The target, a surface-adhesin E family protein from Kingella: MKKLSVLLCLLGLSGTGWAESLIIIGITNDGVLYGDLSSRTPNRAWFVYNYTKPQKLPFNPRKFYTQVKFYVEINCSTRQLAILTSISYSRSGRVIDNQTPQYPQLSYVTPGTWGEDMYQFVCHSYPQ

The starting design, a 67-residue minibinder: EIDFEKFSEEELAELLRFFKKNPGKYSTDMLLAVVDAARKRVGRDGSPHIVLLHLAFYKLYQQSKQQ

The predicted pose of the binder on its target:
Amino acid sequence: MKKLSVLLCLLGLSGTGWAESLIIIGITNDGVLYGDLSSRTPNRAWFVYNYTKPQKLPFNPRKFYTQVKFYVEINCSTRQLAILTSISYSRSGRVIDNQTPQYPQLSYVTPGTWGEDMYQFVCHSYPQ
Amino acid sequence: EIDFEKFSEEELAELLRFFKKNPGKYSTDMLLAVVDAARKRVGRDGSPHIVLLHLAFYKLYQQSKQQ
């Protein structure tokens, strides 16, 4: 039996609604990428990336973020993705940056990268 | 020519800060080249940092086109 308690230990004492609908779709050396099952549509989903250590905000290096949420649209036939919304959070959970571009720009998904994990999550319902 | 795709995320962050403080020191063509280089990395890199950089450069580009 794969234990949800192992997932909760990796996320601390997280019992929030987001934690219950999030599944791990990628692990890197600096963080964990999650896909949100409750928001997944045939061409869109929310994703969460949690850093293990605080990161400097690129346009204001005095501010730090530990978590980013992305609303992503994927063209499954062309293997392209676009960021519709990006929200960055401090360690305390305060929103420190929020961007919604008027004309989201497409980029191609490269195999073996985080873009592939997001593509598989939306376009092939993987994992499950 | 400058290959912005080879810039580290920190170099891009420094460039972004420079552009924001010095709006007369770059062309819209140069800015678009940076936007495009960052855009290509969004689906490639395993870091949300590149997403934030791309979106910030793109916003700056859109503002520069309104002149």

The binder's third helix lay across a largely hydrophobic face of the target that included Y49, Y51, V68, F70, I83 and W114. Helix 1 met the target loop carrying P58 and F59, while the end of helix 2 hydrogen-bonded to the target around S107, T110 and T113. All structures and binding outcomes here were computed predictions, with nothing measured experimentally. Below, residues belong to the binder unless marked as the target's.

The first variant was H54->Y, in helix 3, where the histidine had rested against target Q105. Computed binding went up, and the swap was kept. The tyrosine only grazed that glutamine, so the contacts did not explain the gain.

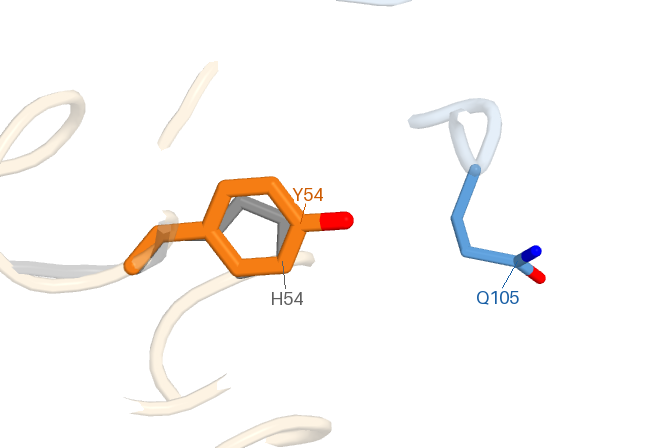
H54->Y beside target Q105, with the old side chain in gray, the new one in orange and the target in blue. Dashes in these pictures mark polar contacts in a single prediction; a bond that most other predictions lack is treated as absent in the text.

Next came R44->A, in the loop after helix 2, where the arginine had leaned on target T110. Computed binding rose again, and this swap was also carried forward. The alanine's backbone hydrogen-bonded to target T113, suggesting that a small side chain let the loop settle more favorably.

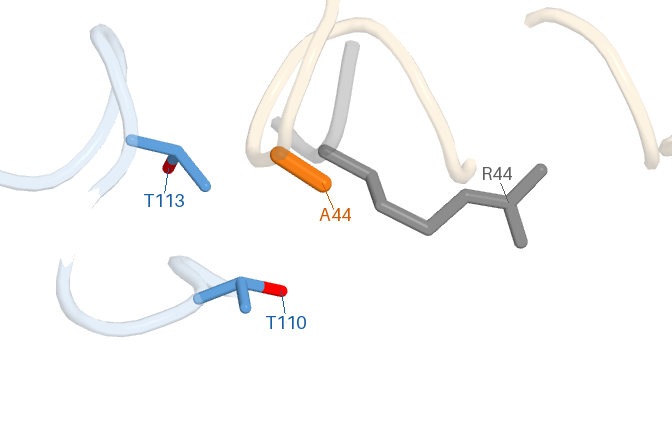
R44->A with target T110 and T113.

S47->T changed a loop serine that had brushed target Y51 and W114. The swap was expected to hurt and was dropped. Threonine packed against target Y49 and Y51 and hydrogen-bonded to the latter, but G43 lost its backbone bond to target S107. The extra methyl group may have nudged the neighboring turn out of position.

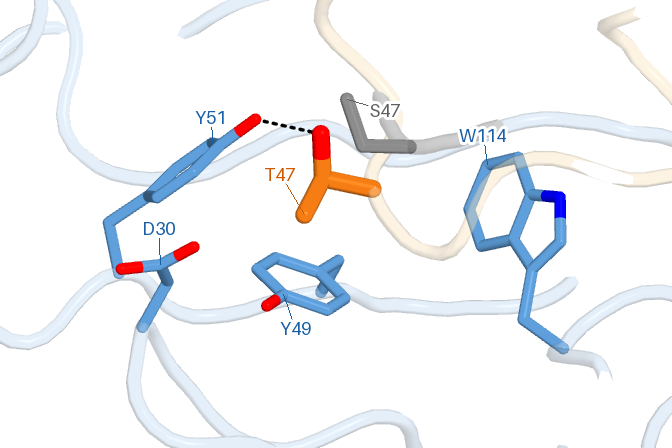
S47->T among target D30, Y49, Y51 and W114.

R17->Y/D45->E/Y58->N/Q62->F spanned helix 1, the loop and helix 3. R17 had bonded to the backbone of target P58 and touched target P61. Y58 had contacted target P101 and Q105, with hydrogen bonds to that glutamine and the target's Y103 backbone. D45 had only skimmed target T113, and Q62 target Q102 and Y103.

Computed binding went up sharply, making this the best design so far. Y17 and K20 now lay against target F59, E45 against target T113, and F62 against target Y103. N58 preserved the contact with target P101 and the backbone bond, while L52 gained target V68 and a backbone bond to target Q99. A13 and L16 lost their packing on the target's P58/F59 loop. The new aromatic pairings plausibly helped, though this variant alone could not apportion credit.

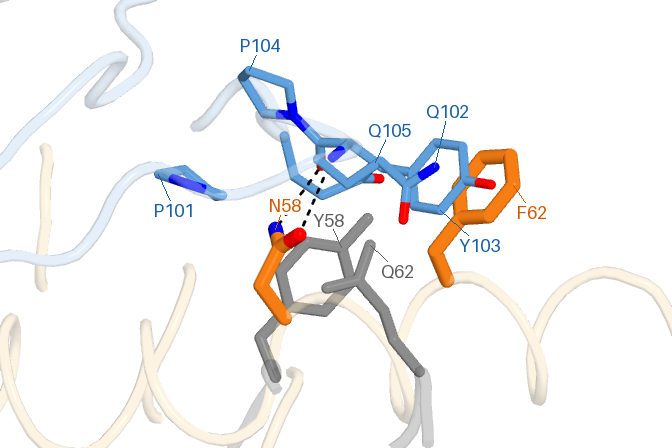
Y58->N/Q62->F along target residues P101 to Q105.

In V42->T/E45->N/G46->M/H49->V, the valine had packed against target I83 and made a backbone bond to target W114. E45 had met target T113, G46 had grazed target W114, and H49 had lightly touched target Y51, K56, P58 and Y65. Computed binding fell steeply, and the set was discarded. No reliable bound arrangement emerged. A hydroxyl in a greasy contact or the loss of a flexible loop glycine could have been responsible.

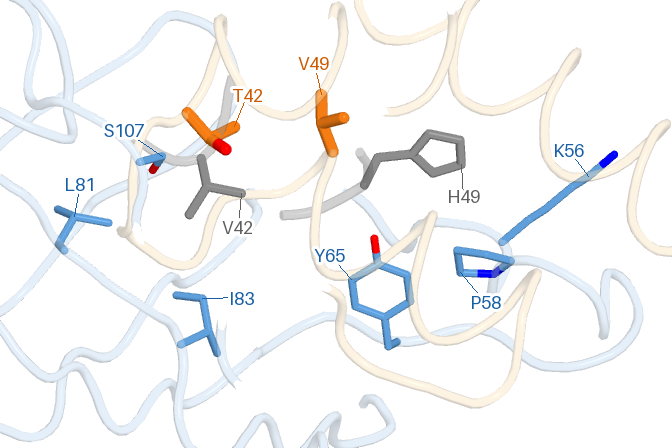
V42->T/H49->V overlaid on the earlier pose, near target K56, P58, Y65 and I83.

A56->Y replaced a helix 3 alanine that had sat against target F59, its backbone bonded to target Q99. This was expected to hurt badly, so alanine stayed. Tyrosine reached target P58, F59 and Q99 and bonded to target D97, yet L52 lost its hold on target V68 and Q99. The ring probably acted as a wedge, making its own contacts at the expense of the helix's fit.

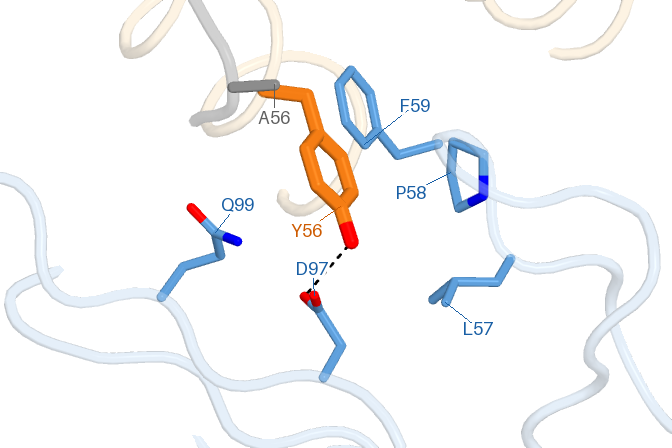
A56->Y with target P58, F59, D97 and Q99.

L32->K altered a helix 2 position with no consistent target contact. Computed binding went down, and leucine was retained. Lysine found no partner either, while Y17 and K20 came away from target F59. The effect was presumably indirect, perhaps through the binder's own packing.

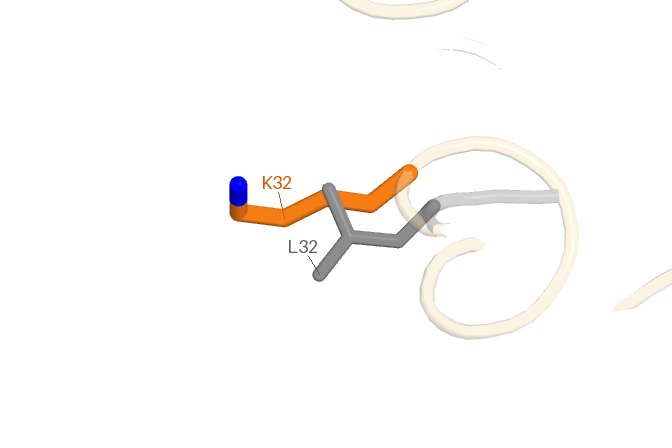
L32->K, with no target residue near enough to draw.

A44->W/E45->Y/H49->Q/K59->T changed two loop residues that had contacted target T113, along with two in helix 3: H49, loosely beside target Y51 and Y65, and K59, just reaching target Q102 and Y103. Computed binding dropped a long way, ruling the set out. The binder could not be placed with confidence. Two large rings may have crowded the loop, although neither was tested alone.

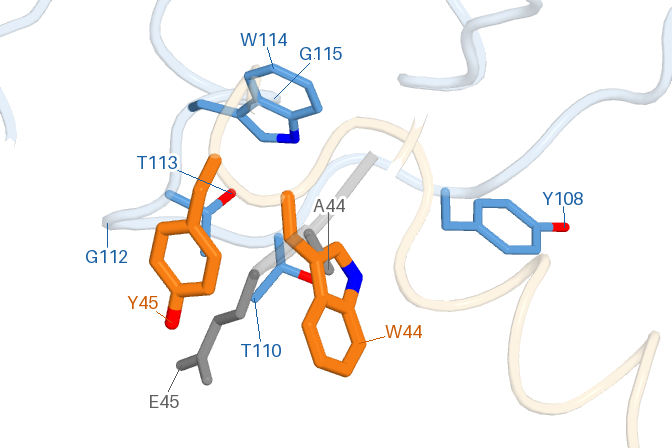
A44->W/E45->Y superimposed on the earlier pose, near target Y108, T110, T113 and W114.

Then came R39->F/V42->L/A56->F/K59->Y. R39 had touched target Q105 and bonded to the target's L106 backbone, V42 and A56 had fitted against target I83 and F59 respectively, and K59 had made only glancing contact. The combination was expected to hurt greatly and was set aside. It gave no dependable pose. Excess bulk was a reasonable guess, consistent with the earlier tyrosine at 56.

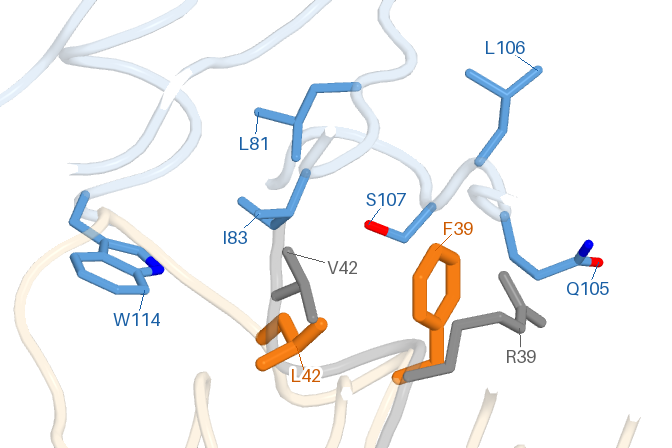
R39->F/V42->L placed on the earlier pose, with target I83, Q105, L106 and W114.

F62->Q restored the starting residue where phenylalanine had lain against target Y103. Computed binding went down sharply, so F62 remained. Glutamine scarcely reached that tyrosine, and Y17 and L52 also lost contacts. This isolated one member of the earlier four-swap gain and suggested that ring-against-ring packing helped anchor helix 3.

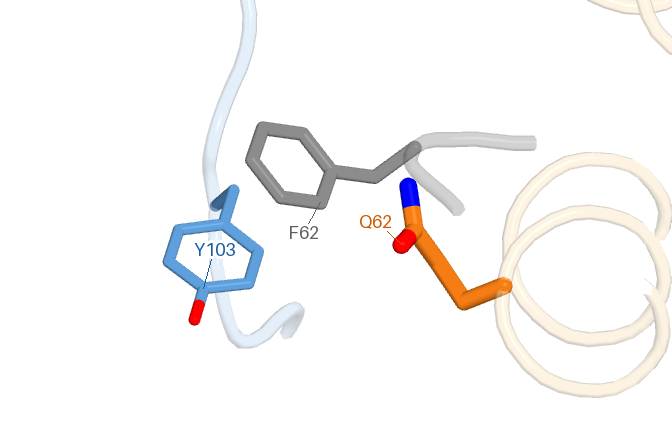
F62->Q beside target Y103, with the old binder overlaid on the new pose.

Y17->R/Y26->R/N58->D/F62->Q replaced the rings facing target F59 and Y103, the asparagine bonded to the target's Y103 backbone, and a loop tyrosine with no lasting target contact. A large fall in computed binding followed, and none was kept. R17 regained its bond to target P58 and Q62 touched target Y103, but position 58 lost its hydrogen bond, possibly because a charged aspartate side chain cannot donate one. Since F62->Q had been costly alone, the other swaps' shares were unclear.

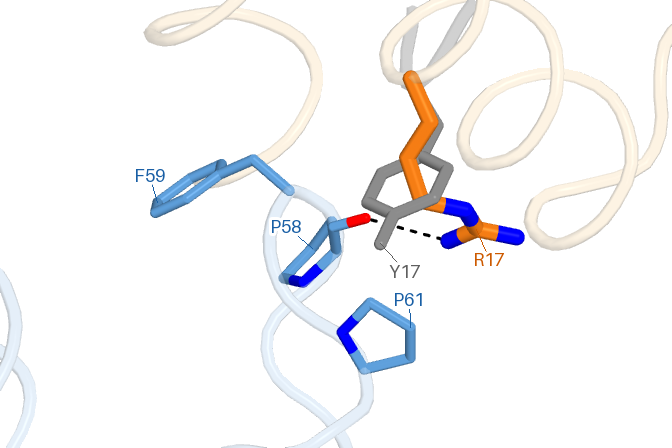
Y17->R with target P58, F59 and P61, the old binder superimposed on the new pose.

N58->F changed only that asparagine, which had touched target P101 as well as making the backbone bond. It was expected to hurt a great deal and was rejected. Phenylalanine packed against target P101, Y103 and Q105 but made no hydrogen bond. Both asparagine and the original tyrosine had supplied one, so a donor here seemed more valuable than extra hydrophobic surface.

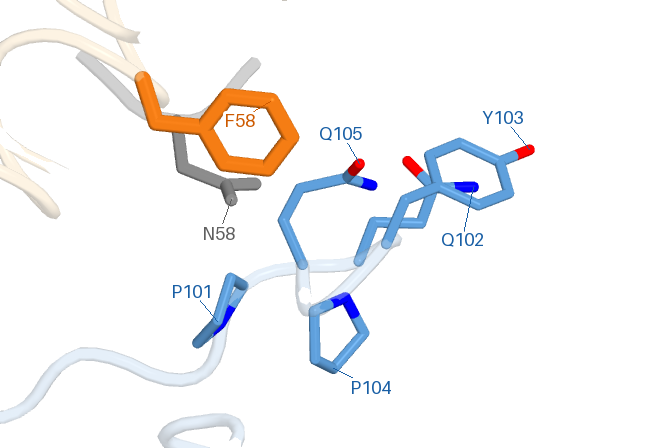
N58->F against target residues P101 to Q105.

V35->F enlarged a helix 2 residue that had no regular contact with the target. Computed binding was essentially unchanged, and valine stayed. The ring reached target Q105, but Y17 and K20 lost target F59 and A44 lost its bond to target T113, so gains and losses may have cancelled.

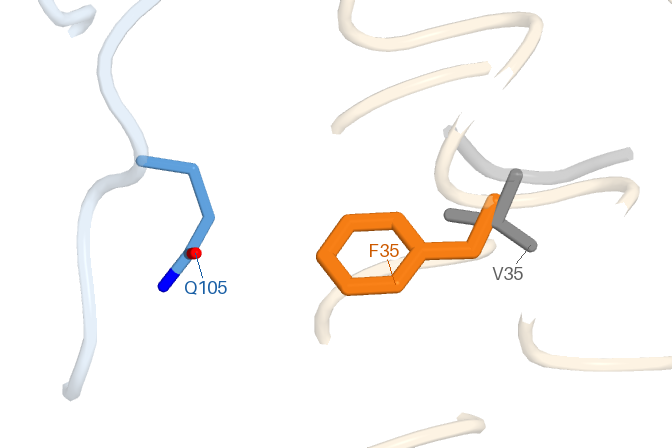
V35->F beside target Q105.

P48->I replaced the proline at the start of helix 3, nestled among target Y49, Y51, V68, F70 and W114. Computed binding plunged, and proline was kept. The variant had no trustworthy placement. Hydrophobicity alone was apparently insufficient: proline's compact ring probably suited this aromatic pocket, and its rigidity may have helped start the helix.

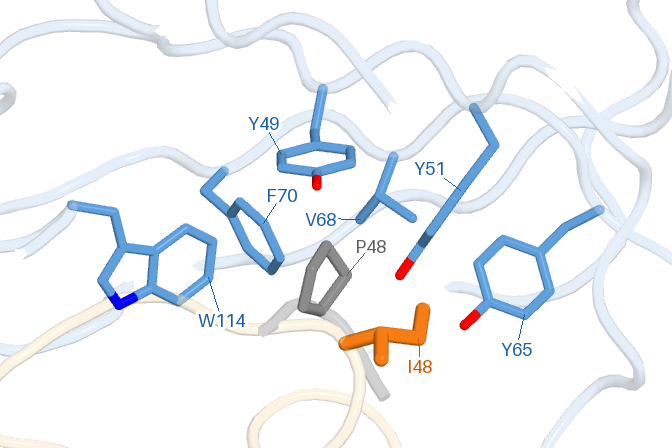
P48->I overlaid on the earlier pose, among target Y49, Y51, V68, F70 and W114.

D29->E lengthened a helix 2 side chain that had no stable target partner. Computed binding held about level, and the swap was not adopted. Glutamate kept the charge and likewise stayed out of the interface, which probably explained the indifference.

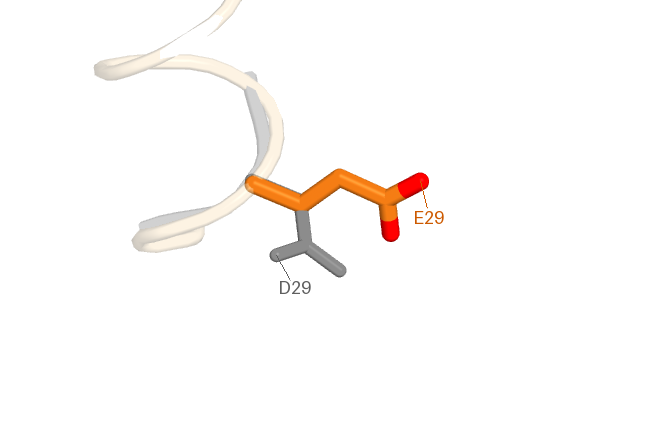
D29->E, with no target residue within drawing distance.

In L16->Y/A44->N/L55->D/K65->R, L16 had grazed target F59, A44 and K65 had bonded to target T113 and Q105 respectively, and L55 had packed among target I83, Q99 and P101. The set was expected to hurt severely and went no further. No convincing complex was predicted. Burying a charge at 55 was a likely culprit, though the other swaps could have contributed.

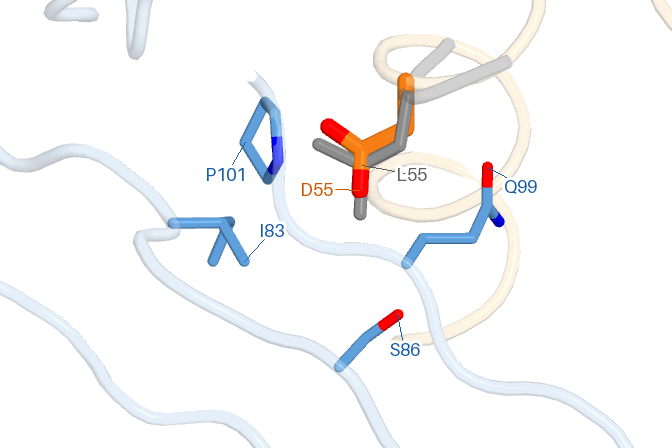
L55->D placed on the earlier pose, near target I83, S86, Q99 and P101.

L55->Q changed just that leucine, midway along helix 3 and facing target I83, Q99 and P101. Computed binding went far down, so leucine stayed. Again the binder's position was uncertain. Even a neutral polar residue of similar size was poorly tolerated, pointing to a need for hydrophobic packing.

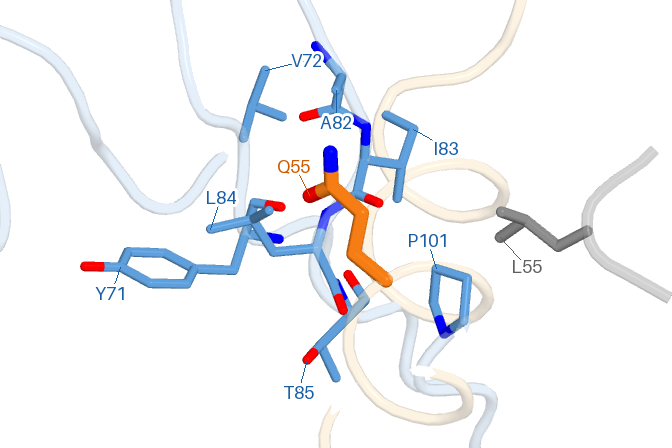
L55->Q superimposed on the earlier pose, with target residues including I83 and P101.

T28->P changed a residue early in helix 2 that had no persistent target contact. Computed binding stayed about the same, and threonine was retained. Proline made no steady contact either, and was probably tolerated because a helix's first turn does not need the backbone NH that proline lacks.

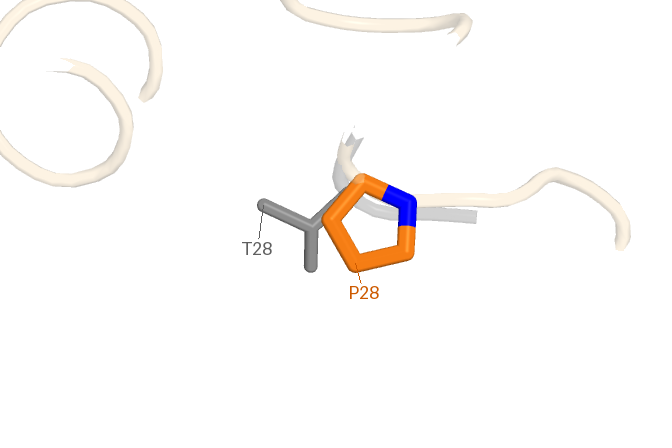
T28->P, with no target residue close enough to show.

The best design overall carried R17->Y/R44->A/D45->E/H54->Y/Y58->N/Q62->F. Its computed binding was far above the start's, and its interface was predicted with confidence.

Its sequence: EIDFEKFSEEELAELLYFFKKNPGKYSTDMLLAVVDAARKRVGAEGSPHIVLLYLAFNKLYFQSKQQ

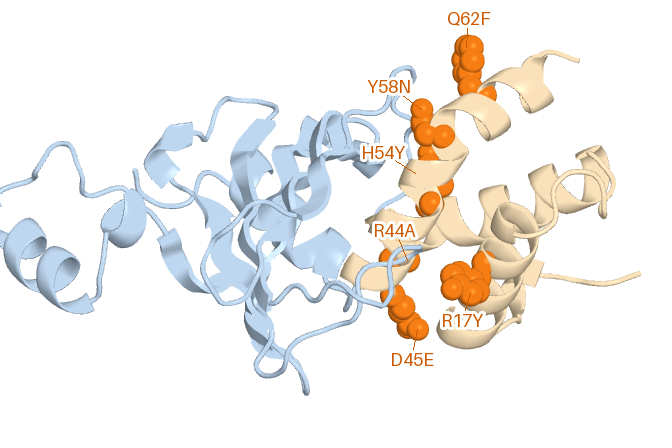
The whole final complex, with the target in pale blue, the binder in pale orange and side chains that differ from the start as orange spheres.

For this target, the predictions favored a closely fitted, hydrophobic helix 3: proline at 48 in the target's aromatic pocket, leucine at 55 against target I83 and P101, and a small residue at 56 beside target F59. V51, L52 and L53 completed that face but were never varied. Farther along, they favored a hydrogen-bond donor at 58 for the target's Y103 backbone and an aromatic ring at 62 against the same residue.

Around that core, the preferred design used backbone hydrogen bonds from V42, G43 and a small A44. It also had tyrosine at 54, for unclear reasons, and Y17 against target F59, a swap never tested alone. The predictions argued against polar residues at 55, bulk at 56, branching at 47 or 48 and lysine at 32. Extra contacts from a larger side chain brought no predicted benefit when they came at the cost of the existing fit.